Mutating a minibinder against a bacterial TOBE domain-containing protein

The target is a bacterial TOBE domain-containing protein: MELLSTEEAAGYLRLHIKRVQALARAGRLPGRRVGRKWLFDRRDLEELLGRPRSRIEPVAGLDLSARNQLRGTIVSVAVEGVMAEVRIRIGEQELVSVITRGSAERLRLAAGDEVIAVIKSTEIMIGREPGAA

The starting design is an 85-residue minibinder: MSREERLRKYTNLLAMEIQELAKEGNEEGKDIWDNLGRYVFWAEDEGYFYFFKFLYNFVKKFRPESERFKKAKEAYEILKKEVLQ

The two are predicted to dock like this:
Amino acid sequence: MELLSTEEAAGYLRLHIKRVQALARAGRLPGRRVGRKWLFDRRDLEELLGRPRSRIEPVAGLDLSARNQLRGTIVSVAVEGVMAEVRIRIGEQELVSVITRGSAERLRLAAGDEVIAVIKSTEIMIGREPGAA
Amino acid sequence: MSREERLRKYTNLLAMEIQELAKEGNEEGKDIWDNLGRYVFWAEDEGYFYFFKFLYNFVKKFRPESERFKKAKEAYEILKKEVLQ
């Protein structure tokens, strides 16, 4: 039996920690409260993720479009002083994120690592090429 | 020094000033510093230059006499000309 913390479950489900906590308190995730902490059986979470998407929709307070998660592979990490430039390949494109050096070190980022780029939906702008309309 | 290396170097100088402003309690500086990773851009365009320019304009407002800023200002004038060409 493998038990996950809220943080581990959040990573596994690709949700924010506070959302996992809210869902657990609402009985929308199969978790157990032990003292002041929530624990989740990994097998229960795997079973939940294997269900049709309609079974997840009863927890519709979860707005998956509010955050965008793009799986990618780190191409390079370039440290310059207090900053780290992280290049991430996502499909045929490369994105660049500039974070603090401390953050890159805590996350132990390295070339070849599989990561998830998380972008708030409110920070995505939509444009149209001229003449397509 | 390549264009990419220059952008990293001079953007770092600006980031160091922002880190200091955040430590001193500047609310805008703290917001930028704590949320640095929100600035995501495409690798194949001038996105890094515009990120540099964003930090440059911020530091210009609060620390125009800083030695780090003065070095970044000289770099900005050169980098800007390269974009216009």

All structures and binding effects described here are computed predictions, not measurements.

The first candidate carries E4L and F41M, and its predicted affinity is lower than the starting design's. Originally, E4 on the binder's first helix forms a salt bridge with target R87, while F41, in a binder loop, lies against target V96 and V98 and makes a backbone hydrogen bond to V96. The mutant has no reliable modelled placement, so the loss could reflect the missing charge, the missing ring or both.

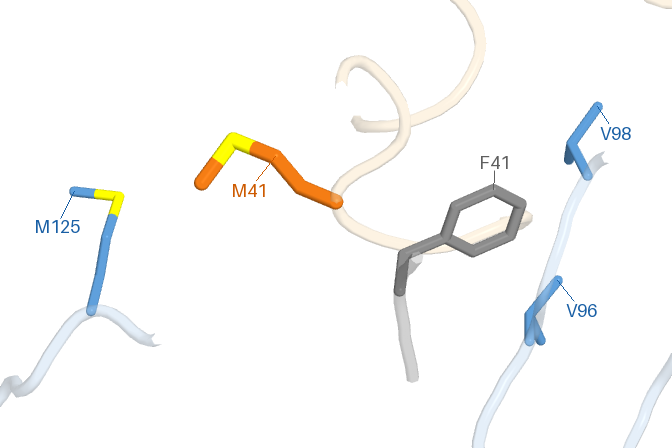
F41M beside target V96, V98 and M125, with the old side chain in gray, the new one in orange and target residues in blue. These views use one predicted model apiece and draw its polar contacts as dashes; the discussion ignores those that don't recur across predictions.

M16D gives a predicted loss. M16, on the first helix, rests against target V82. Aspartate is shorter and charged, probably a poor partner for a greasy valine, and where this candidate would sit is uncertain.

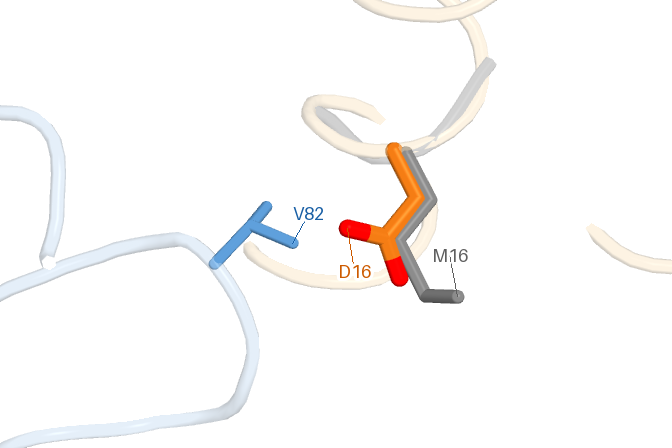
M16D near target V82, with the variant laid onto the earlier design's pose.

R38N, in the second helix, is expected to reduce affinity. The arginine forms a salt bridge with target E123, which a short, neutral asparagine cannot reproduce. That may explain the result, though no dependable complex emerges to check it against.

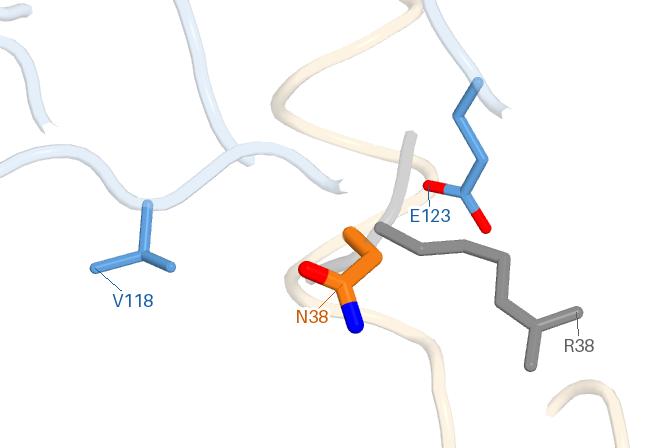
R38N near target V118 and E123, overlaid on the earlier pose.

With V40I and W42Q together, predicted affinity is lower. Both original loop residues lean on target L95, so enlarging one and making the other polar may disturb a hydrophobic fit. The new contacts cannot be assigned, and the starting design remains the running best.

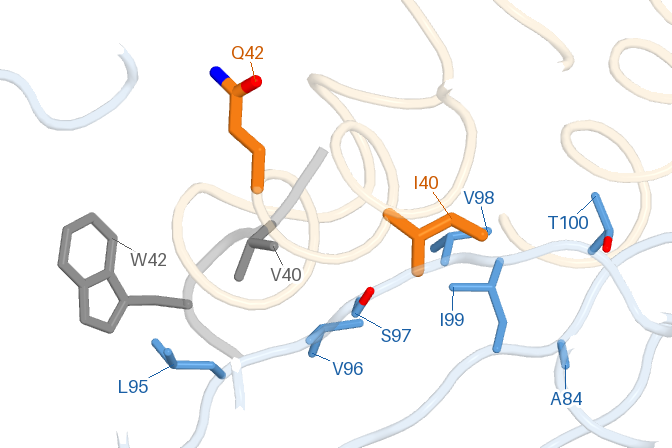
V40I and W42Q on the earlier pose, beside the target stretch from L95 to T100.

Pairing E4R with W42H brings a predicted gain. Binder position 4 trades its salt bridge with target R87 for one with target E85, although the new arginine sits near the like charge of R87. H42 only grazes target E94, L95 and V96, where tryptophan had pressed against L95. The new salt bridge is a plausible cause, but neither mutation is tested alone. Both enter the running best.

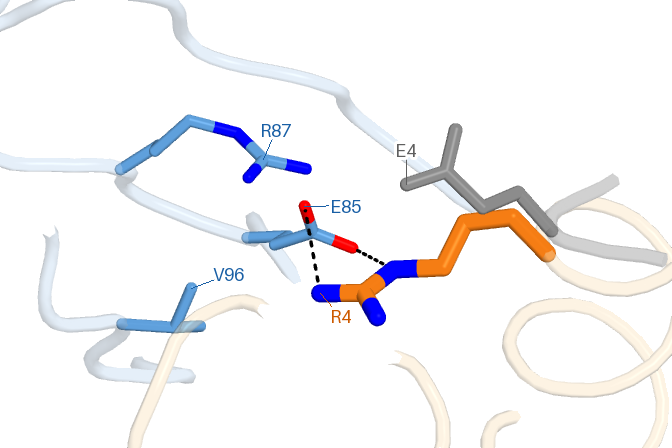
E4R with target E85, R87 and V96.

R4Y with N35E produces a large predicted loss. Tyrosine lies against target E85 and R87 and hydrogen bonds to both, but gives up the salt bridge. On the second helix, N35 had no steady partner, and E35 merely brushes target K120. Binder Y48 also switches from packing against E85 to hydrogen bonding with it. Neutral hydrogen bonds may be a poor substitute for the charge pair, though N35E could share the blame.

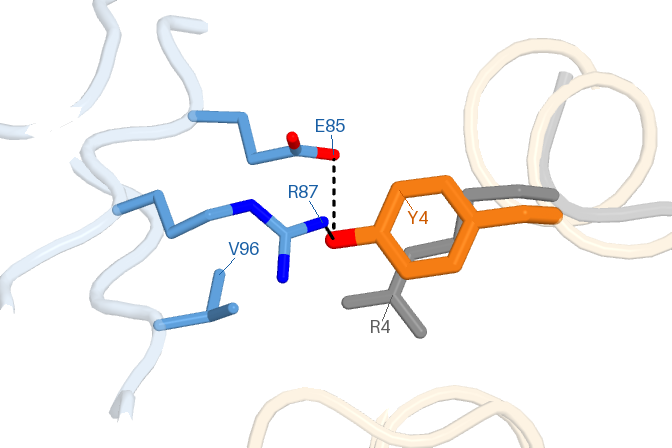
R4Y with target E85, R87 and V96, the old binder laid onto the new pose.

For R8Y, predicted affinity is much lower. R8, a helical turn from R4, stretches across target A78 and E80 and forms a salt bridge with E85. Tyrosine instead hydrogen bonds to the target backbone at A78, E80 and M83, and touches E80, M83 and E85. Among other shifts, binder R4 loses its own salt bridge and Y48 leaves target V98. Stripping E85 of both arginine partners probably costs more than the new contacts return.

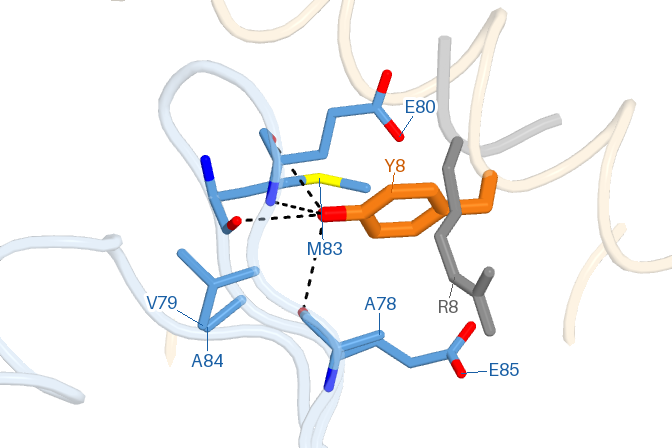
R8Y among target A78, E80, M83 and E85.

The combination of L36I and A43S is expected to reduce affinity. L36, on the second helix, nestles against target V98, I99 and T100. Isoleucine keeps only I99 of these and picks up target M83, which binder T11 no longer touches. In the loop, serine preserves alanine's packing and backbone hydrogen bond with target E94. The contacts thus point toward position 36, although this pair cannot settle it.

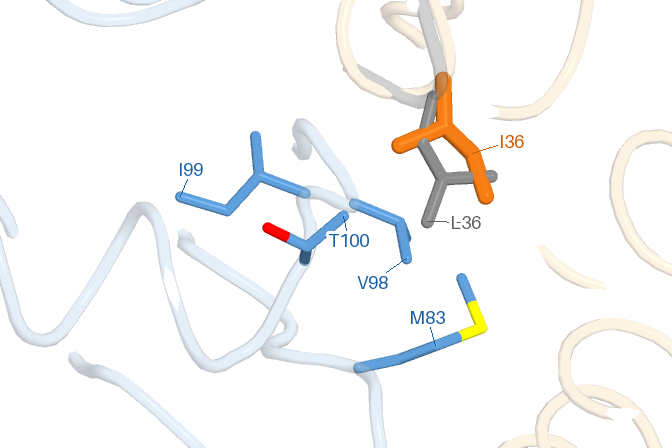
L36I with target M83, V98, I99 and T100.

N12K leads to a large predicted loss. N12, on the first helix, sits against target E80 and hydrogen bonds to the backbone of target V82. Lysine might seem a natural partner for the glutamate, yet the candidate finds no convincing position on the target. The short amide's geometry seems to matter more here than an opposite charge.

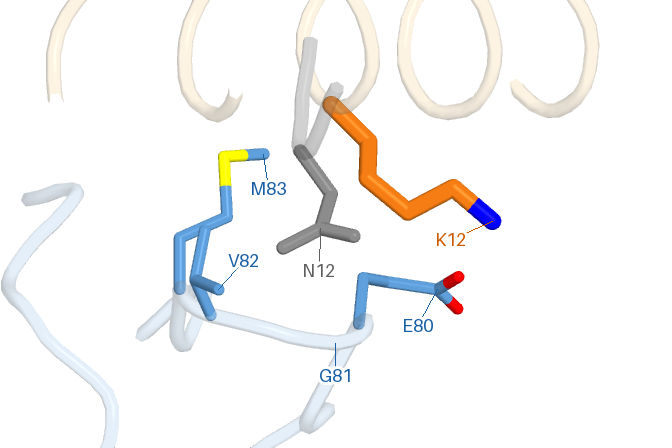
N12K beside target E80, G81, V82 and M83.

Predicted affinity is far lower with L36Y. Leucine's fit against target V98, I99 and T100 gives way to a complex too uncertain to interpret. A rigid ring with a polar tip may simply be too large for this spot.

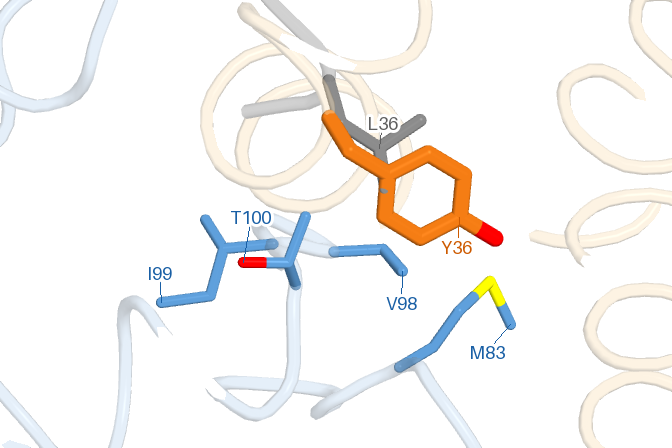
L36Y overlaid on the earlier pose, with target M83, V98, I99 and T100.

R8Q plus V40E is expected to reduce affinity sharply. Glutamine removes the charge that R8 offers target E85, while glutamate puts a charge where V40 touches the hydrophobic target residues L95 and I119. Either could be damaging, and there is no trustworthy arrangement to help separate them.

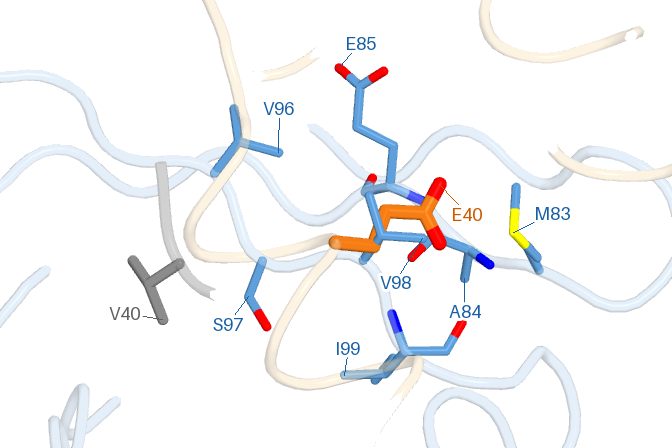
V40E on the earlier pose, near target E85, V96, S97 and V98.

With A43P, predicted affinity is higher. Proline stays against target E94 but, lacking a backbone NH, no longer makes alanine's hydrogen bond to it. The contacts alone do not explain the gain; perhaps the ring holds the loop in a shape suited to the target. A43P joins E4R and W42H in the running best.

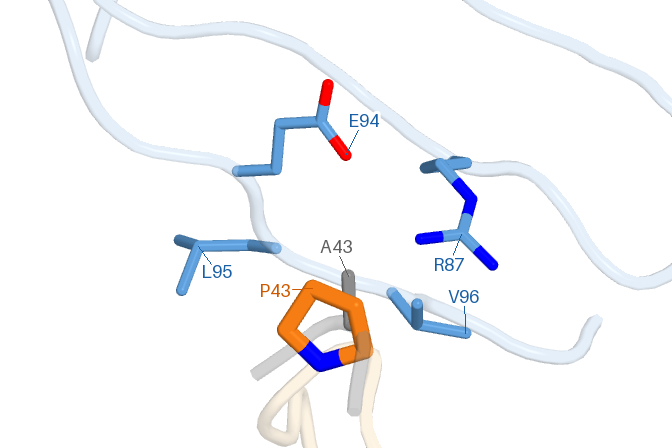
A43P beside target R87, E94, L95 and V96.

L36Q results in a large predicted loss. Glutamine still touches target I99 and T100 and adds hydrogen bonds to T100, including its backbone. However, contact with target V98 disappears, as does the hydrogen bond from binder G37's backbone to target S97. Polar bonds apparently cannot repay the loss of leucine's hydrophobic fit.

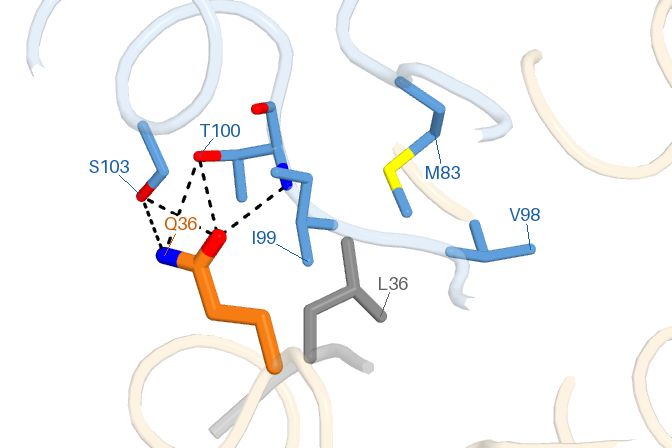
L36Q with target V98, I99, T100 and S103.

When R4M and R8M are combined, predicted affinity is much lower. Both arginines form salt bridges with target E85, and methionine keeps much of their length without their charge. The resulting placement is unreliable, but the outcome supports the idea that this patch favors positive charge.

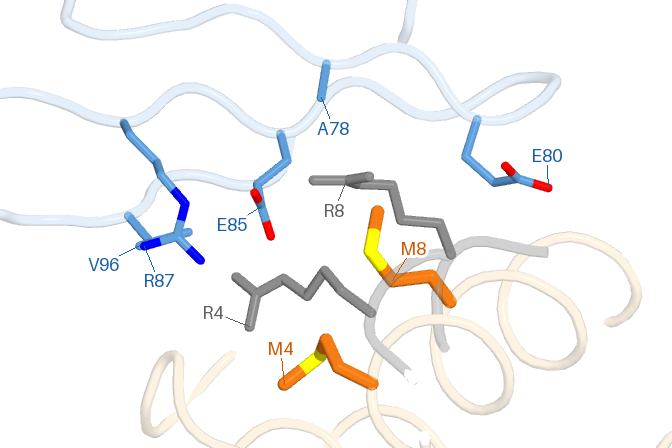
R4M and R8M near target A78, E80, E85 and R87.

P43S comes out as a predicted loss. Serine keeps the contact with target E94, restores the backbone hydrogen bond and also bonds through its side chain. Proline thus outperforms both alanine and serine without such bonds, suggesting that loop shape is what counts here.

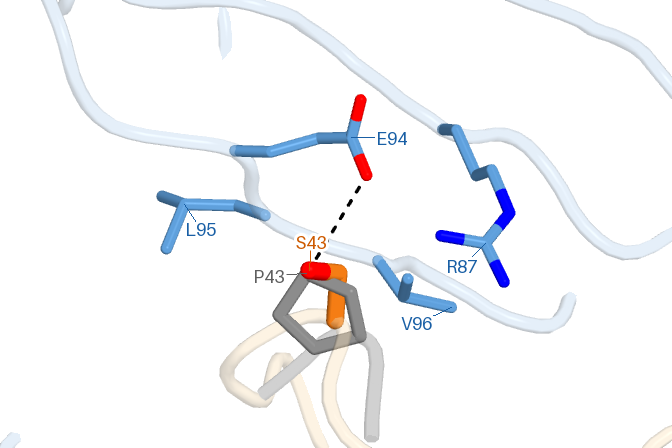
P43S beside target R87, E94, L95 and V96.

Y39R is expected to enhance affinity. The loop tyrosine only skims target V96, and arginine makes similarly faint contact with V96 and E123. Attraction to that glutamate could help, but no salt bridge is modelled, so the reason remains unclear. The running best takes on Y39R.

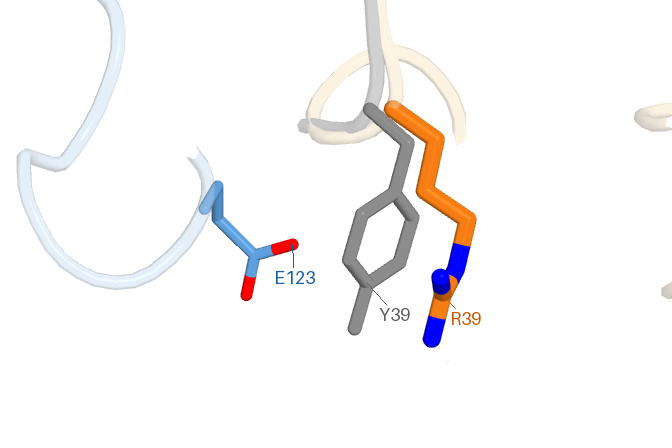
Y39R with target E123.

Together, Q19F and F41V give a large predicted loss. Q19, on the first helix, hardly reaches target V82, and phenylalanine there finds no lasting partner. Binder V41 retains the packing and backbone hydrogen bond with target V96 but misses V98, and binder G37 loses its bond to target S97. Shrinking residue 41 looks the likelier cause, though it is not isolated.

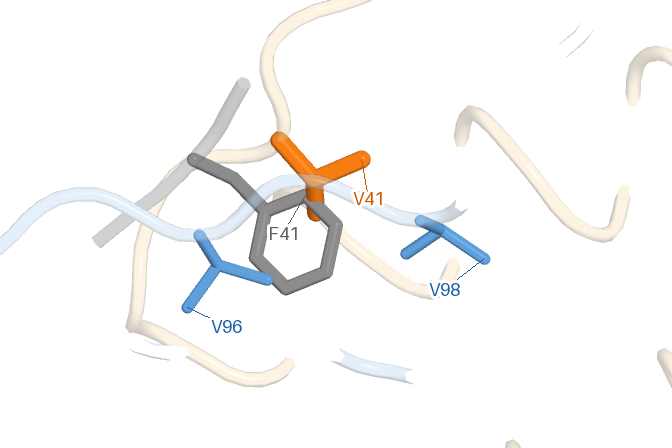
F41V with target V96 and V98.

Y48R is expected to reduce affinity greatly. Y48, on the third helix, lies across target E85 and V98. Arginine forms a salt bridge with E85 but abandons V98 and approaches the positive target R87. Meanwhile binder R4 loses its bridge to E85, R8 leaves target A78, and G37 loses its bond to target S97, despite added packing by the loop. Another arginine seems to compete for E85 while sacrificing a useful aromatic surface.

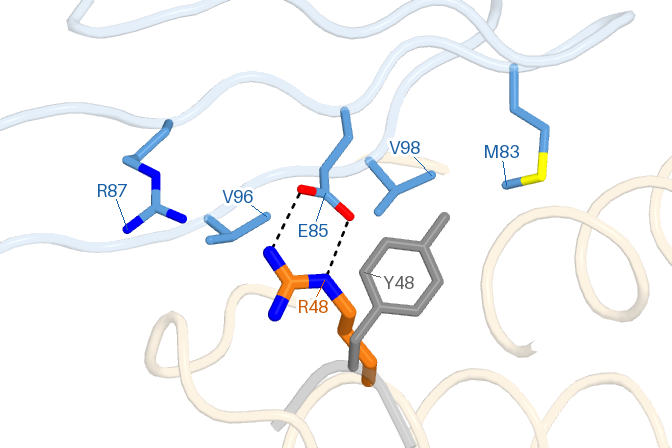
Y48R among target M83, E85, R87, V96 and V98.

With L36I on its own, predicted affinity is much lower. Isoleucine touches target M83, I99 and T100 but not V98. Binder G37 again loses its bond to target S97, and binder R38 ends up near the like charge of target K120. Leucine and isoleucine are the same size, so branching closer to the backbone probably spoils the fit.

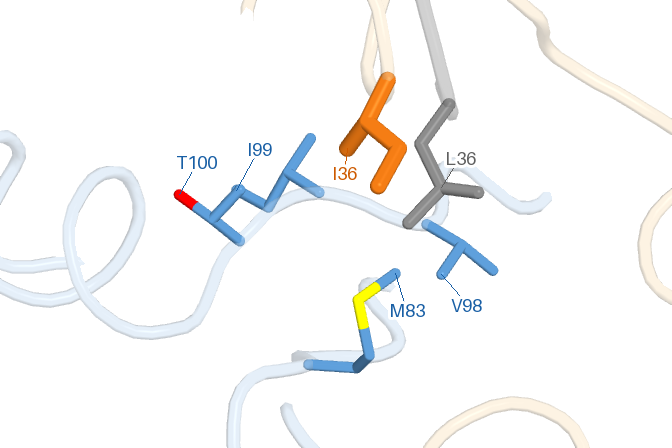
L36I beside target M83, V98, I99 and T100.

The best design overall carries E4R, Y39R, W42H and A43P. Its interface is confidently modelled, and its predicted affinity is much higher than the starting design's.

Its sequence is: MSRRERLRKYTNLLAMEIQELAKEGNEEGKDIWDNLGRRVFHPEDEGYFYFFKFLYNFVKKFRPESERFKKAKEAYEILKKEVLQ

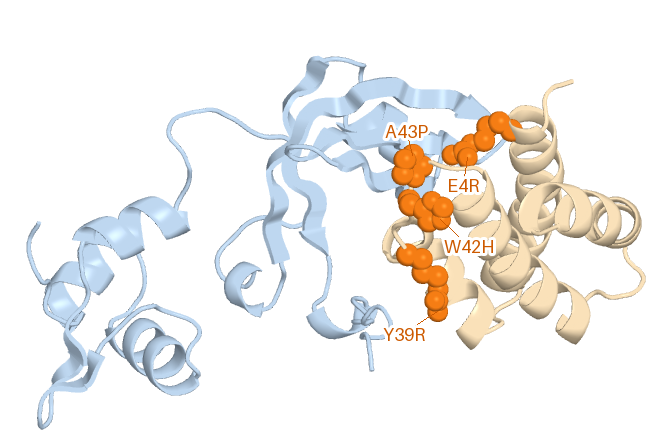
The final complex, with the target in pale blue, the binder in pale orange and the side chains from E4R, Y39R, W42H and A43P as orange spheres.

The predictions favor a binder that covers target V98 with well-fitted hydrophobic side chains, here L36, F41, Y48 and the untested F51. Position 36 prefers leucine over isoleucine, glutamine or tyrosine, and aromatic rings appear suited to 41 and 48. Backbone hydrogen bonds from binder G37 and F41 align this region with the target strand from V96 to V98. Binder M16 and V40 seem best left hydrophobic, against target V82 and I119 respectively.

On the first helix, the predictions favor arginines at 4 and 8, both paired with target E85, and a short asparagine at 12 to reach the backbone of target V82. In the loop they favor proline at 43 and arginine at 39, while H42's own contribution is unknown. They discourage neutralizing the arginine pair, crowding E85 with another arginine from position 48, and trading a hydrophobic fit for charges or extra hydrogen bonds.